# Mutating a minibinder against SecB

The target is the protein-export protein SecB from Betaproteobacteria.

Target sequence: MTEQSSAPSAANTESQDPSFRIQRIYLKDLSLEQPNAPEIFLVVAEPQVQIEVDVGVKPISGELFEVTLSSTITARVEGKVLFLVEANQAGIFEFKNIPAEQIDPMLGITCPTILYPYLRSNMADVISRAGFQPIHLNEINFHGMYEHRLMQAQQAAGDSAGDSSDESKIILPN

Starting binder sequence: GPSVTAEEDDDNVEFRFRDEDGDSSFIINFPKELLSKFSESDYEAIIEIVKEFLGLDDEEFEELFEEFLELVRDVYRRLRR

Modelled complex:
Amino acid sequence: MTEQSSAPSAANTESQDPSFRIQRIYLKDLSLEQPNAPEIFLVVAEPQVQIEVDVGVKPISGELFEVTLSSTITARVEGKVLFLVEANQAGIFEFKNIPAEQIDPMLGITCPTILYPYLRSNMADVISRAGFQPIHLNEINFHGMYEHRLMQAQQAAGDSAGDSSDESKIILPN
Amino acid sequence: GPSVTAEEDDDNVEFRFRDEDGDSSFIINFPKELLSKFSESDYEAIIEIVKEFLGLDDEEFEELFEEFLELVRDVYRRLRR
């Protein structure tokens, strides 16, 4: 009594499944400054908050990338800095069997989307430790940021008279 | 319809997404410690690429996403035991 047990499996057929792996998420850099303390606390005015966000990508090896989500939060009263927080939230991402044309938008959209909750949490934590109310960061349209960068690259490629602008930073209202 | 399964080791969970026929799949691997950091909308944005790779329409993706979220919740419950 012999069962036919072998499923067809060619020796040269390895897993070709596209795969995406989050290898590590880490806070790469964090700073807090209160350059006008203590005198600034005598000023009675509503703080104005400016939030800037930028996405960076660094190839590590053929399948590995570091994606960085950098942010600066600046609070001002009457034009003077109340506090300044800078953070650089990073992750290492692995892409296997994914076409290059799809890796690029994942680096610009998917990876920053993964990093943003960590950045938001780290920013809220340090602002609270500095003695201020936490600041609620709004959702970021990383898809829109990516599409703008793509359109600018297309315009630069079609325009020999170099006039380009870098719009990788996003300024968020508080 | 399309489906998703989860496979775990000590530190990671691997989600394998398959189309209706099982002919195509896409794999996403998460460190388990990261699962609690994402909202539903974060998870939806993260797995949006699966919709494109598997050629899913909106209804198929919505059903797959709900199945995925149940697997995430199941993994999360096991971590807390």

All structures and effects described here come from a predictive model, not from measurement, and real binding may differ.

## p.Glu14Asp, p.Asn29Gly and p.Phe38Tyr

This mutant comes out ahead of the starting binder in the prediction and becomes the current lead. Asp14, on the binder's second strand, gains a salt bridge to SecB Arg21. Gly29, on the third strand, gives up side-chain contact with that arginine but keeps its backbone hydrogen bonds to SecB Phe20 and Ile22. The loop residue Tyr38 loses contact with SecB Tyr118 but hydrogen-bonds to the backbone of SecB Ile114. Either new polar interaction could explain the gain.

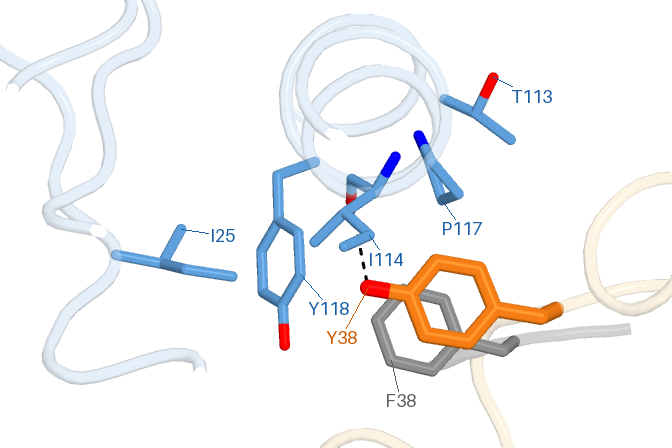
p.Phe38Tyr, with the old side chain gray, the new one orange and target residues, including Ile114, Pro117 and Tyr118, blue. Throughout, dashed lines are the polar contacts of just the one model drawn; only those that persist from model to model count as bonds in the text.

## p.Phe26Tyr, p.Leu34Lys and p.Phe53Leu

Together these mutations are expected to reduce affinity. On the binder's third strand, Tyr26 loses SecB Phe20 and Met106, perhaps because its hydroxyl suits that nonpolar patch poorly. Lys34 in the first helix lets go of SecB Ile22, and Leu53 in the second loses SecB Pro18, so hydrophobic contact thins at all three sites.

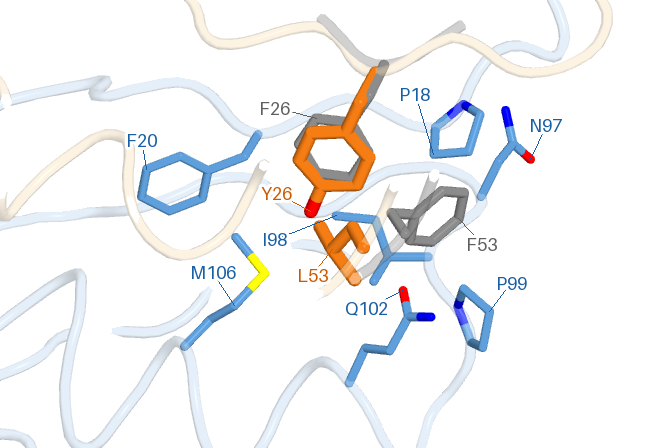
p.Phe26Tyr and p.Phe53Leu near target Pro18, Phe20, Ile98, Gln102 and Met106.

## p.Arg16Glu, p.Phe26Tyr and p.Gly29Trp

The prediction puts this mutant far behind the current lead. The binder shifts, and reversing the charge at its position 16 removes a salt bridge to SecB Asp17. Tyr26 retains only SecB Met106. Trp29 lies against SecB Arg21 but loses the backbone bond to Ile22, suggesting that its bulk disturbs the pairing of binder and target strands.

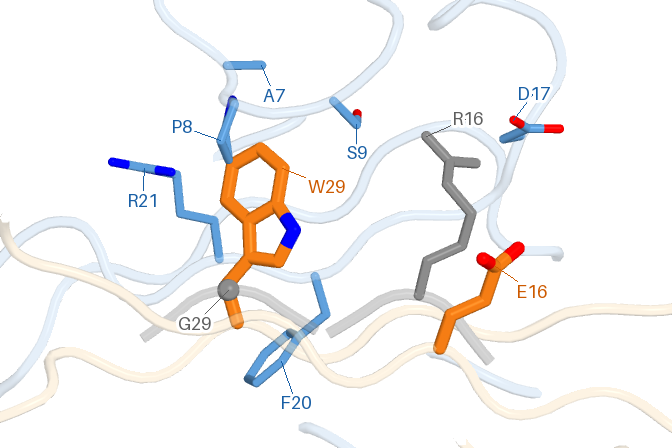
p.Gly29Trp and p.Arg16Glu with target Asp17, Phe20 and Arg21.

## p.Phe26Ala, p.Gly29Ala and p.Ile46Thr

Binding is predicted to suffer badly. Binder Ala29 preserves both backbone bonds, and Thr46 in the second helix still meets SecB Ile114, though with a more polar side chain. The likeliest cause is Ala26, which reaches only SecB Pro18, whereas phenylalanine also covers Phe20, Ile98 and Met106.

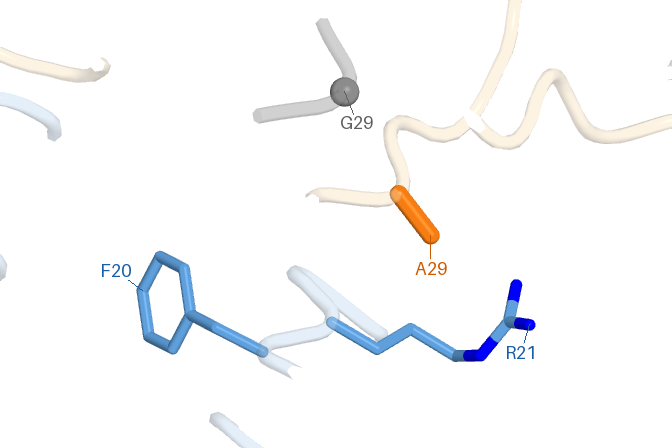
p.Gly29Ala beside target Phe20 and Arg21.

## p.Ser25Glu, p.Ile47Leu and p.Phe61Leu

A large loss of affinity is expected here. Ser25, on the binder's third strand, hydrogen-bonds to SecB Asp17; glutamate instead brings two negative charges together, and the binder moves. Helical positions 47 and 61 have no stable target contact before or after, so repulsion is the natural suspect, although changes within the binder's fold could contribute.

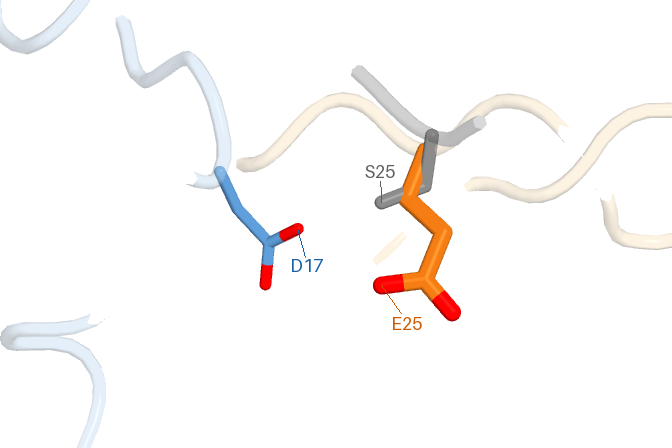
p.Ser25Glu next to target Asp17.

## p.Asp14Ala, p.Pro31Ala, p.Leu34Met and p.Tyr38Asn

This combination falls well behind in the prediction. The binder repositions, with Ala14 unable to bridge to SecB Arg21 and Ala31, on the third strand, only grazing SecB Ile22. Met34 keeps SecB Ile22 and Ile25 but loses Tyr118. Asn38 hydrogen-bonds to that tyrosine, apparently poor compensation for abandoning SecB Ile114 and Pro117.

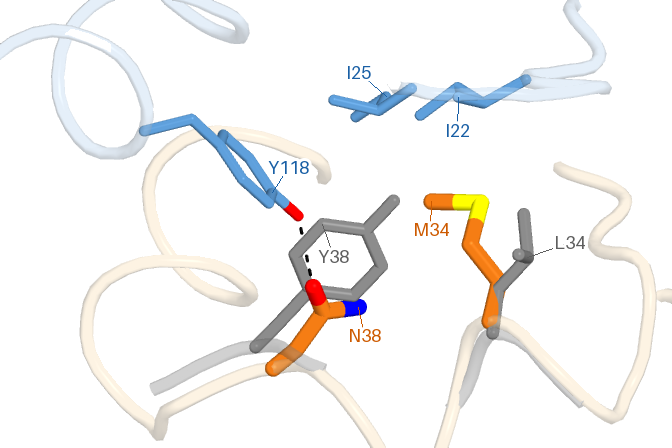
p.Leu34Met and p.Tyr38Asn near target Ile22, Ile25 and Tyr118, with the old binder superposed on the new pose.

## p.Arg16Val, p.Ile28Met, p.Lys37Val and p.Ile49Ala

These mutations are predicted to improve binding, and all four pass into the current lead. On the binder's third strand, flexible Met28 settles against SecB Phe20, which isoleucine hardly reaches, a plausible source of the gain. In the helices, Val37 maintains contact with SecB Pro117 and Tyr118, and Ala49 with SecB Met106. Val16 forfeits the salt bridge to SecB Asp17, which thus appears dispensable.

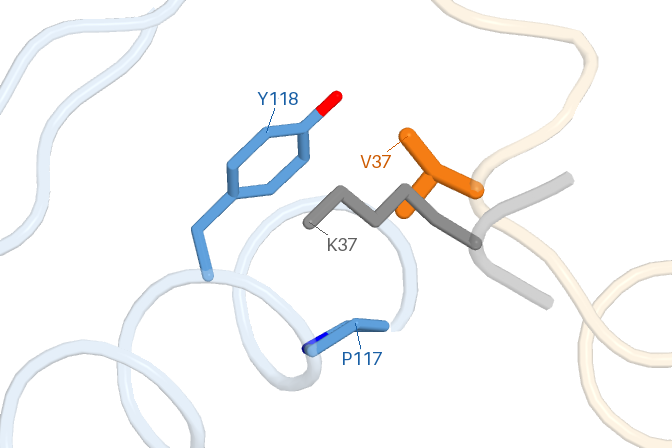
p.Lys37Val against target Pro117 and Tyr118.

## p.Asp14Glu, p.Phe26Met and p.Phe53Leu

The mutant comes out about level in the prediction, and the current lead stays. Binder Glu14 preserves the bridge to SecB Arg21. Met26 holds SecB Pro18 and Met106 but loses Phe20 and Ile98, while Leu53 trades SecB Gln102 for Ile98. The patch seems to accept other sizeable nonpolar side chains.

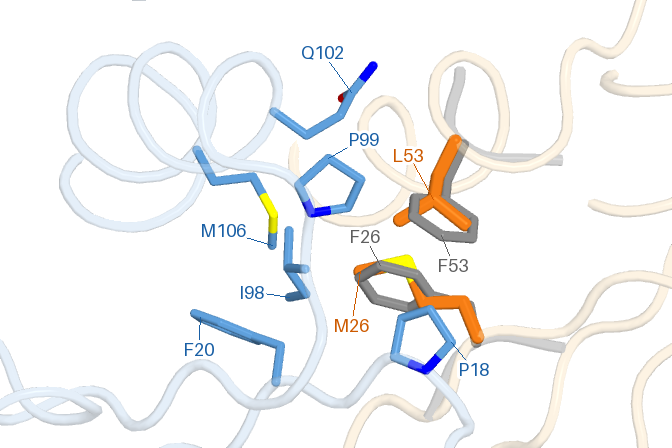
p.Phe26Met and p.Phe53Leu around target Pro18, Phe20, Ile98, Gln102 and Met106.

## p.Met28Trp, p.Ala45Lys and p.Phe53Tyr

This set is predicted to impair binding severely. Binder Trp28 adds SecB Met106 and Thr110 to its Phe20 contact, Lys45 in the second helix bridges to SecB Glu139, and Tyr53 keeps the phenylalanine's partners. These contacts do not explain the loss; crowding by tryptophan or a poorly accommodated hydroxyl might.

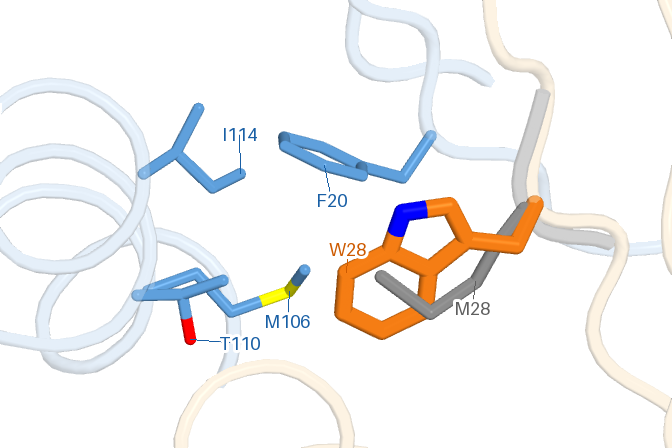
p.Met28Trp among target Phe20, Met106, Thr110 and Ile114.

## p.Asp14Asn, p.Ile27His and p.Ile46Asn

Expected affinity drops sharply. Neutral Asn14 loses the binder's bridge to SecB Arg21, and polar Asn46 only brushes the target helix where isoleucine rests on Thr113 and Ile114. His27, on the third strand, keeps its backbone pairing and adds a hydrogen bond to SecB Asp17, so the other two mutations look more responsible.

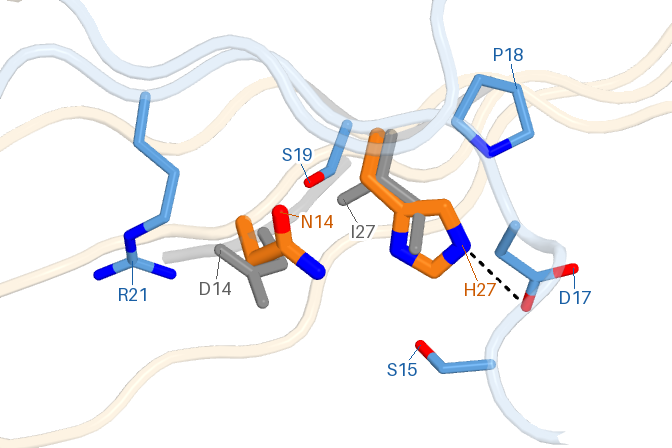
p.Ile27His and p.Asp14Asn near target Asp17, Ser19 and Arg21.

## p.Ile27Asn, p.Pro31Met and p.Phe53Gln

The mutant lands far behind in the prediction. No reliable placement emerges, so its contacts cannot be read. In the current lead, Ile27 pairs with SecB Pro18 and Phe20, Pro31 touches SecB Ile22, and Phe53 covers SecB Pro18 and Gln102. Asparagine's weaker strand preference and glutamine's polarity could both undermine this arrangement.

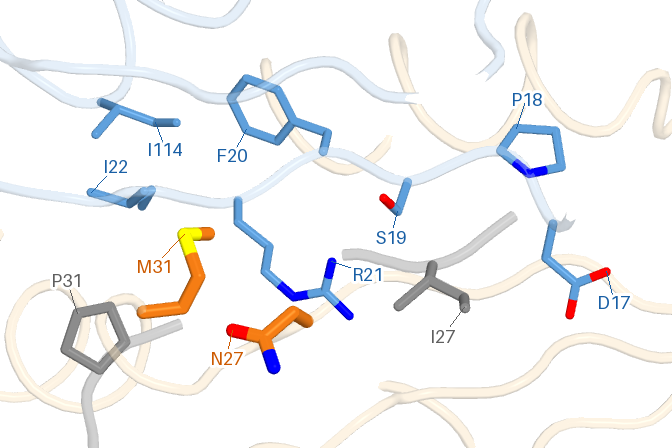
p.Ile27Asn and p.Pro31Met superposed on the earlier design's pose, along target Asp17 to Ile22.

## p.Phe26Met, p.Met28Thr and p.Ala45Asn

Predicted binding is essentially unchanged, and the current lead is kept. The binder's strand nevertheless slips by one residue: Met26 and Thr28 take over the backbone bonds of positions 27 and 29. The bridge to SecB Arg21 disappears, perhaps offset by new hydrogen bonds from binder residue 45 to SecB Thr110 and Thr113.

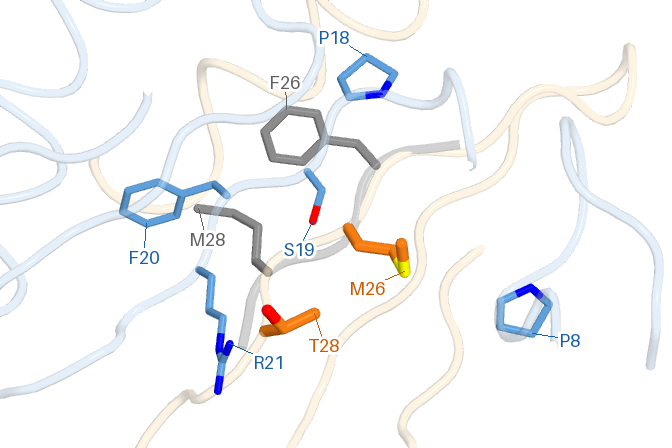
p.Phe26Met and p.Met28Thr along target Pro18 to Arg21, with the old binder superposed on the new pose.

## p.Ser25Asn, p.Pro31Glu, p.Leu34Val and p.Ile46Met

These changes are expected to reduce affinity. Binder Asn25 still hydrogen-bonds to SecB Asp17, and Met46 extends its contacts to SecB Thr110. The trouble probably centers on SecB Ile22, which loses both Glu31 and Val34 as partners, along with its backbone bond to binder Gly29.

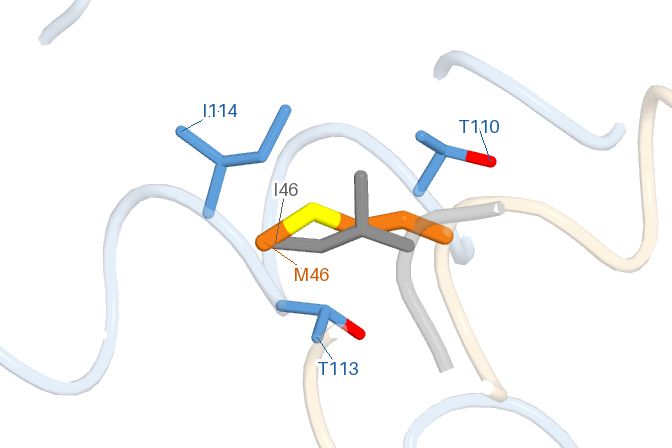
p.Ile46Met against target Thr110, Thr113 and Ile114.

## p.Asp14Glu, p.Ile27Tyr and p.Ile46Gln

The model predicts much weaker binding. Binder Glu14 still bridges to SecB Arg21 but now sits near the target's own Glu14, a like charge. Tyr27 keeps the strand pairing and also reaches that target glutamate, while binder Ser25 loses SecB Asp17. Gln46 retains only SecB Ile114, and its polarity may again suit this helix poorly.

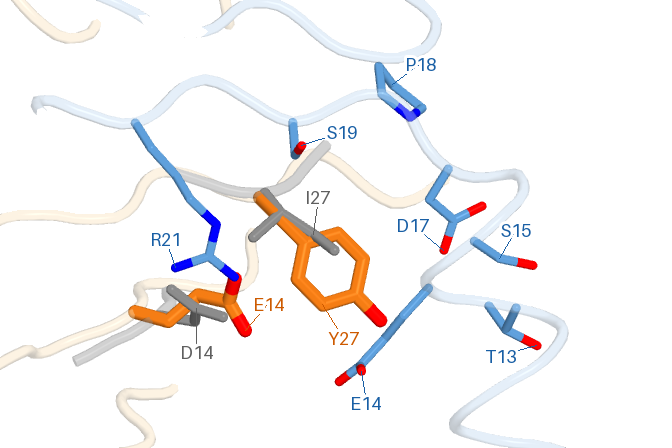
p.Ile27Tyr and p.Asp14Glu near target Glu14, Asp17, Ser19 and Arg21.

## p.Ser24Lys, p.Leu34Ala and p.Phe53Met

This mutant comes out ahead in the prediction and replaces the current lead. Binder Met53 keeps SecB Pro18 and Gln102 and adds Pro99, possibly because a flexible chain fits better there. Lys24, in a loop, makes no lasting target contact, and Ala34 gives up SecB Ile22 and Ile25, so that packing seems optional. No mutation can be credited alone.

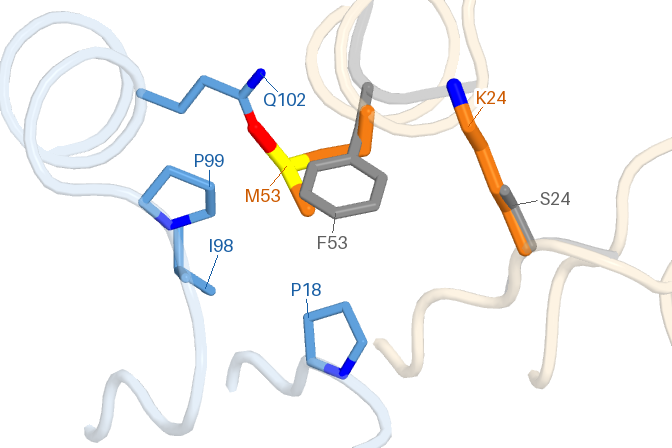
p.Phe53Met and p.Ser24Lys with target Pro18, Ile98, Pro99 and Gln102.

## What SecB wants from a binder

That last mutant is the best overall, far ahead of the starting design in the prediction and with a confidently modelled interface.

Final binder sequence: GPSVTAEEDDDNVDFVFRDEDGDKSFIMGFPKEALSVYSESDYEAIIEAVKEMLGLDDEEFEELFEEFLELVRDVYRRLRR

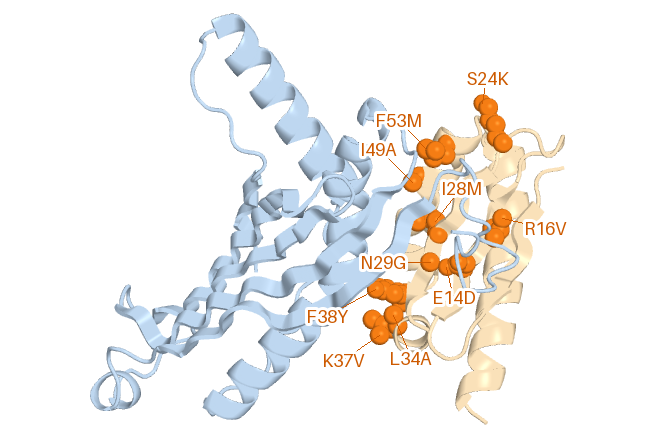
The final complex, with the target pale blue, the binder pale orange and side chains that differ from the start as orange spheres.

The predictions favor a binder strand that pairs with SecB Pro18, Phe20 and Ile22, here through Ile27 and Gly29, with Pro31 resting on the target's Ile22. Sizeable nonpolar side chains at binder positions 26, 28 and 53, best as phenylalanine and two methionines, cover the patch around SecB Pro18, Phe20, Ile98 and Met106. Binder Val37, Tyr38 and Ile46 hold the target helix around Ile114 and Pro117. At the edge, the model prefers an acid at binder position 14 for SecB Arg21 and a neutral hydrogen-bonding residue at 25 for SecB Asp17.

The features to avoid, inferred only from combined mutations, are an acid at binder position 25, alanine or tyrosine at 26, tryptophan at 28 or 29, polar residues at 46 or 53, and loss of Pro31.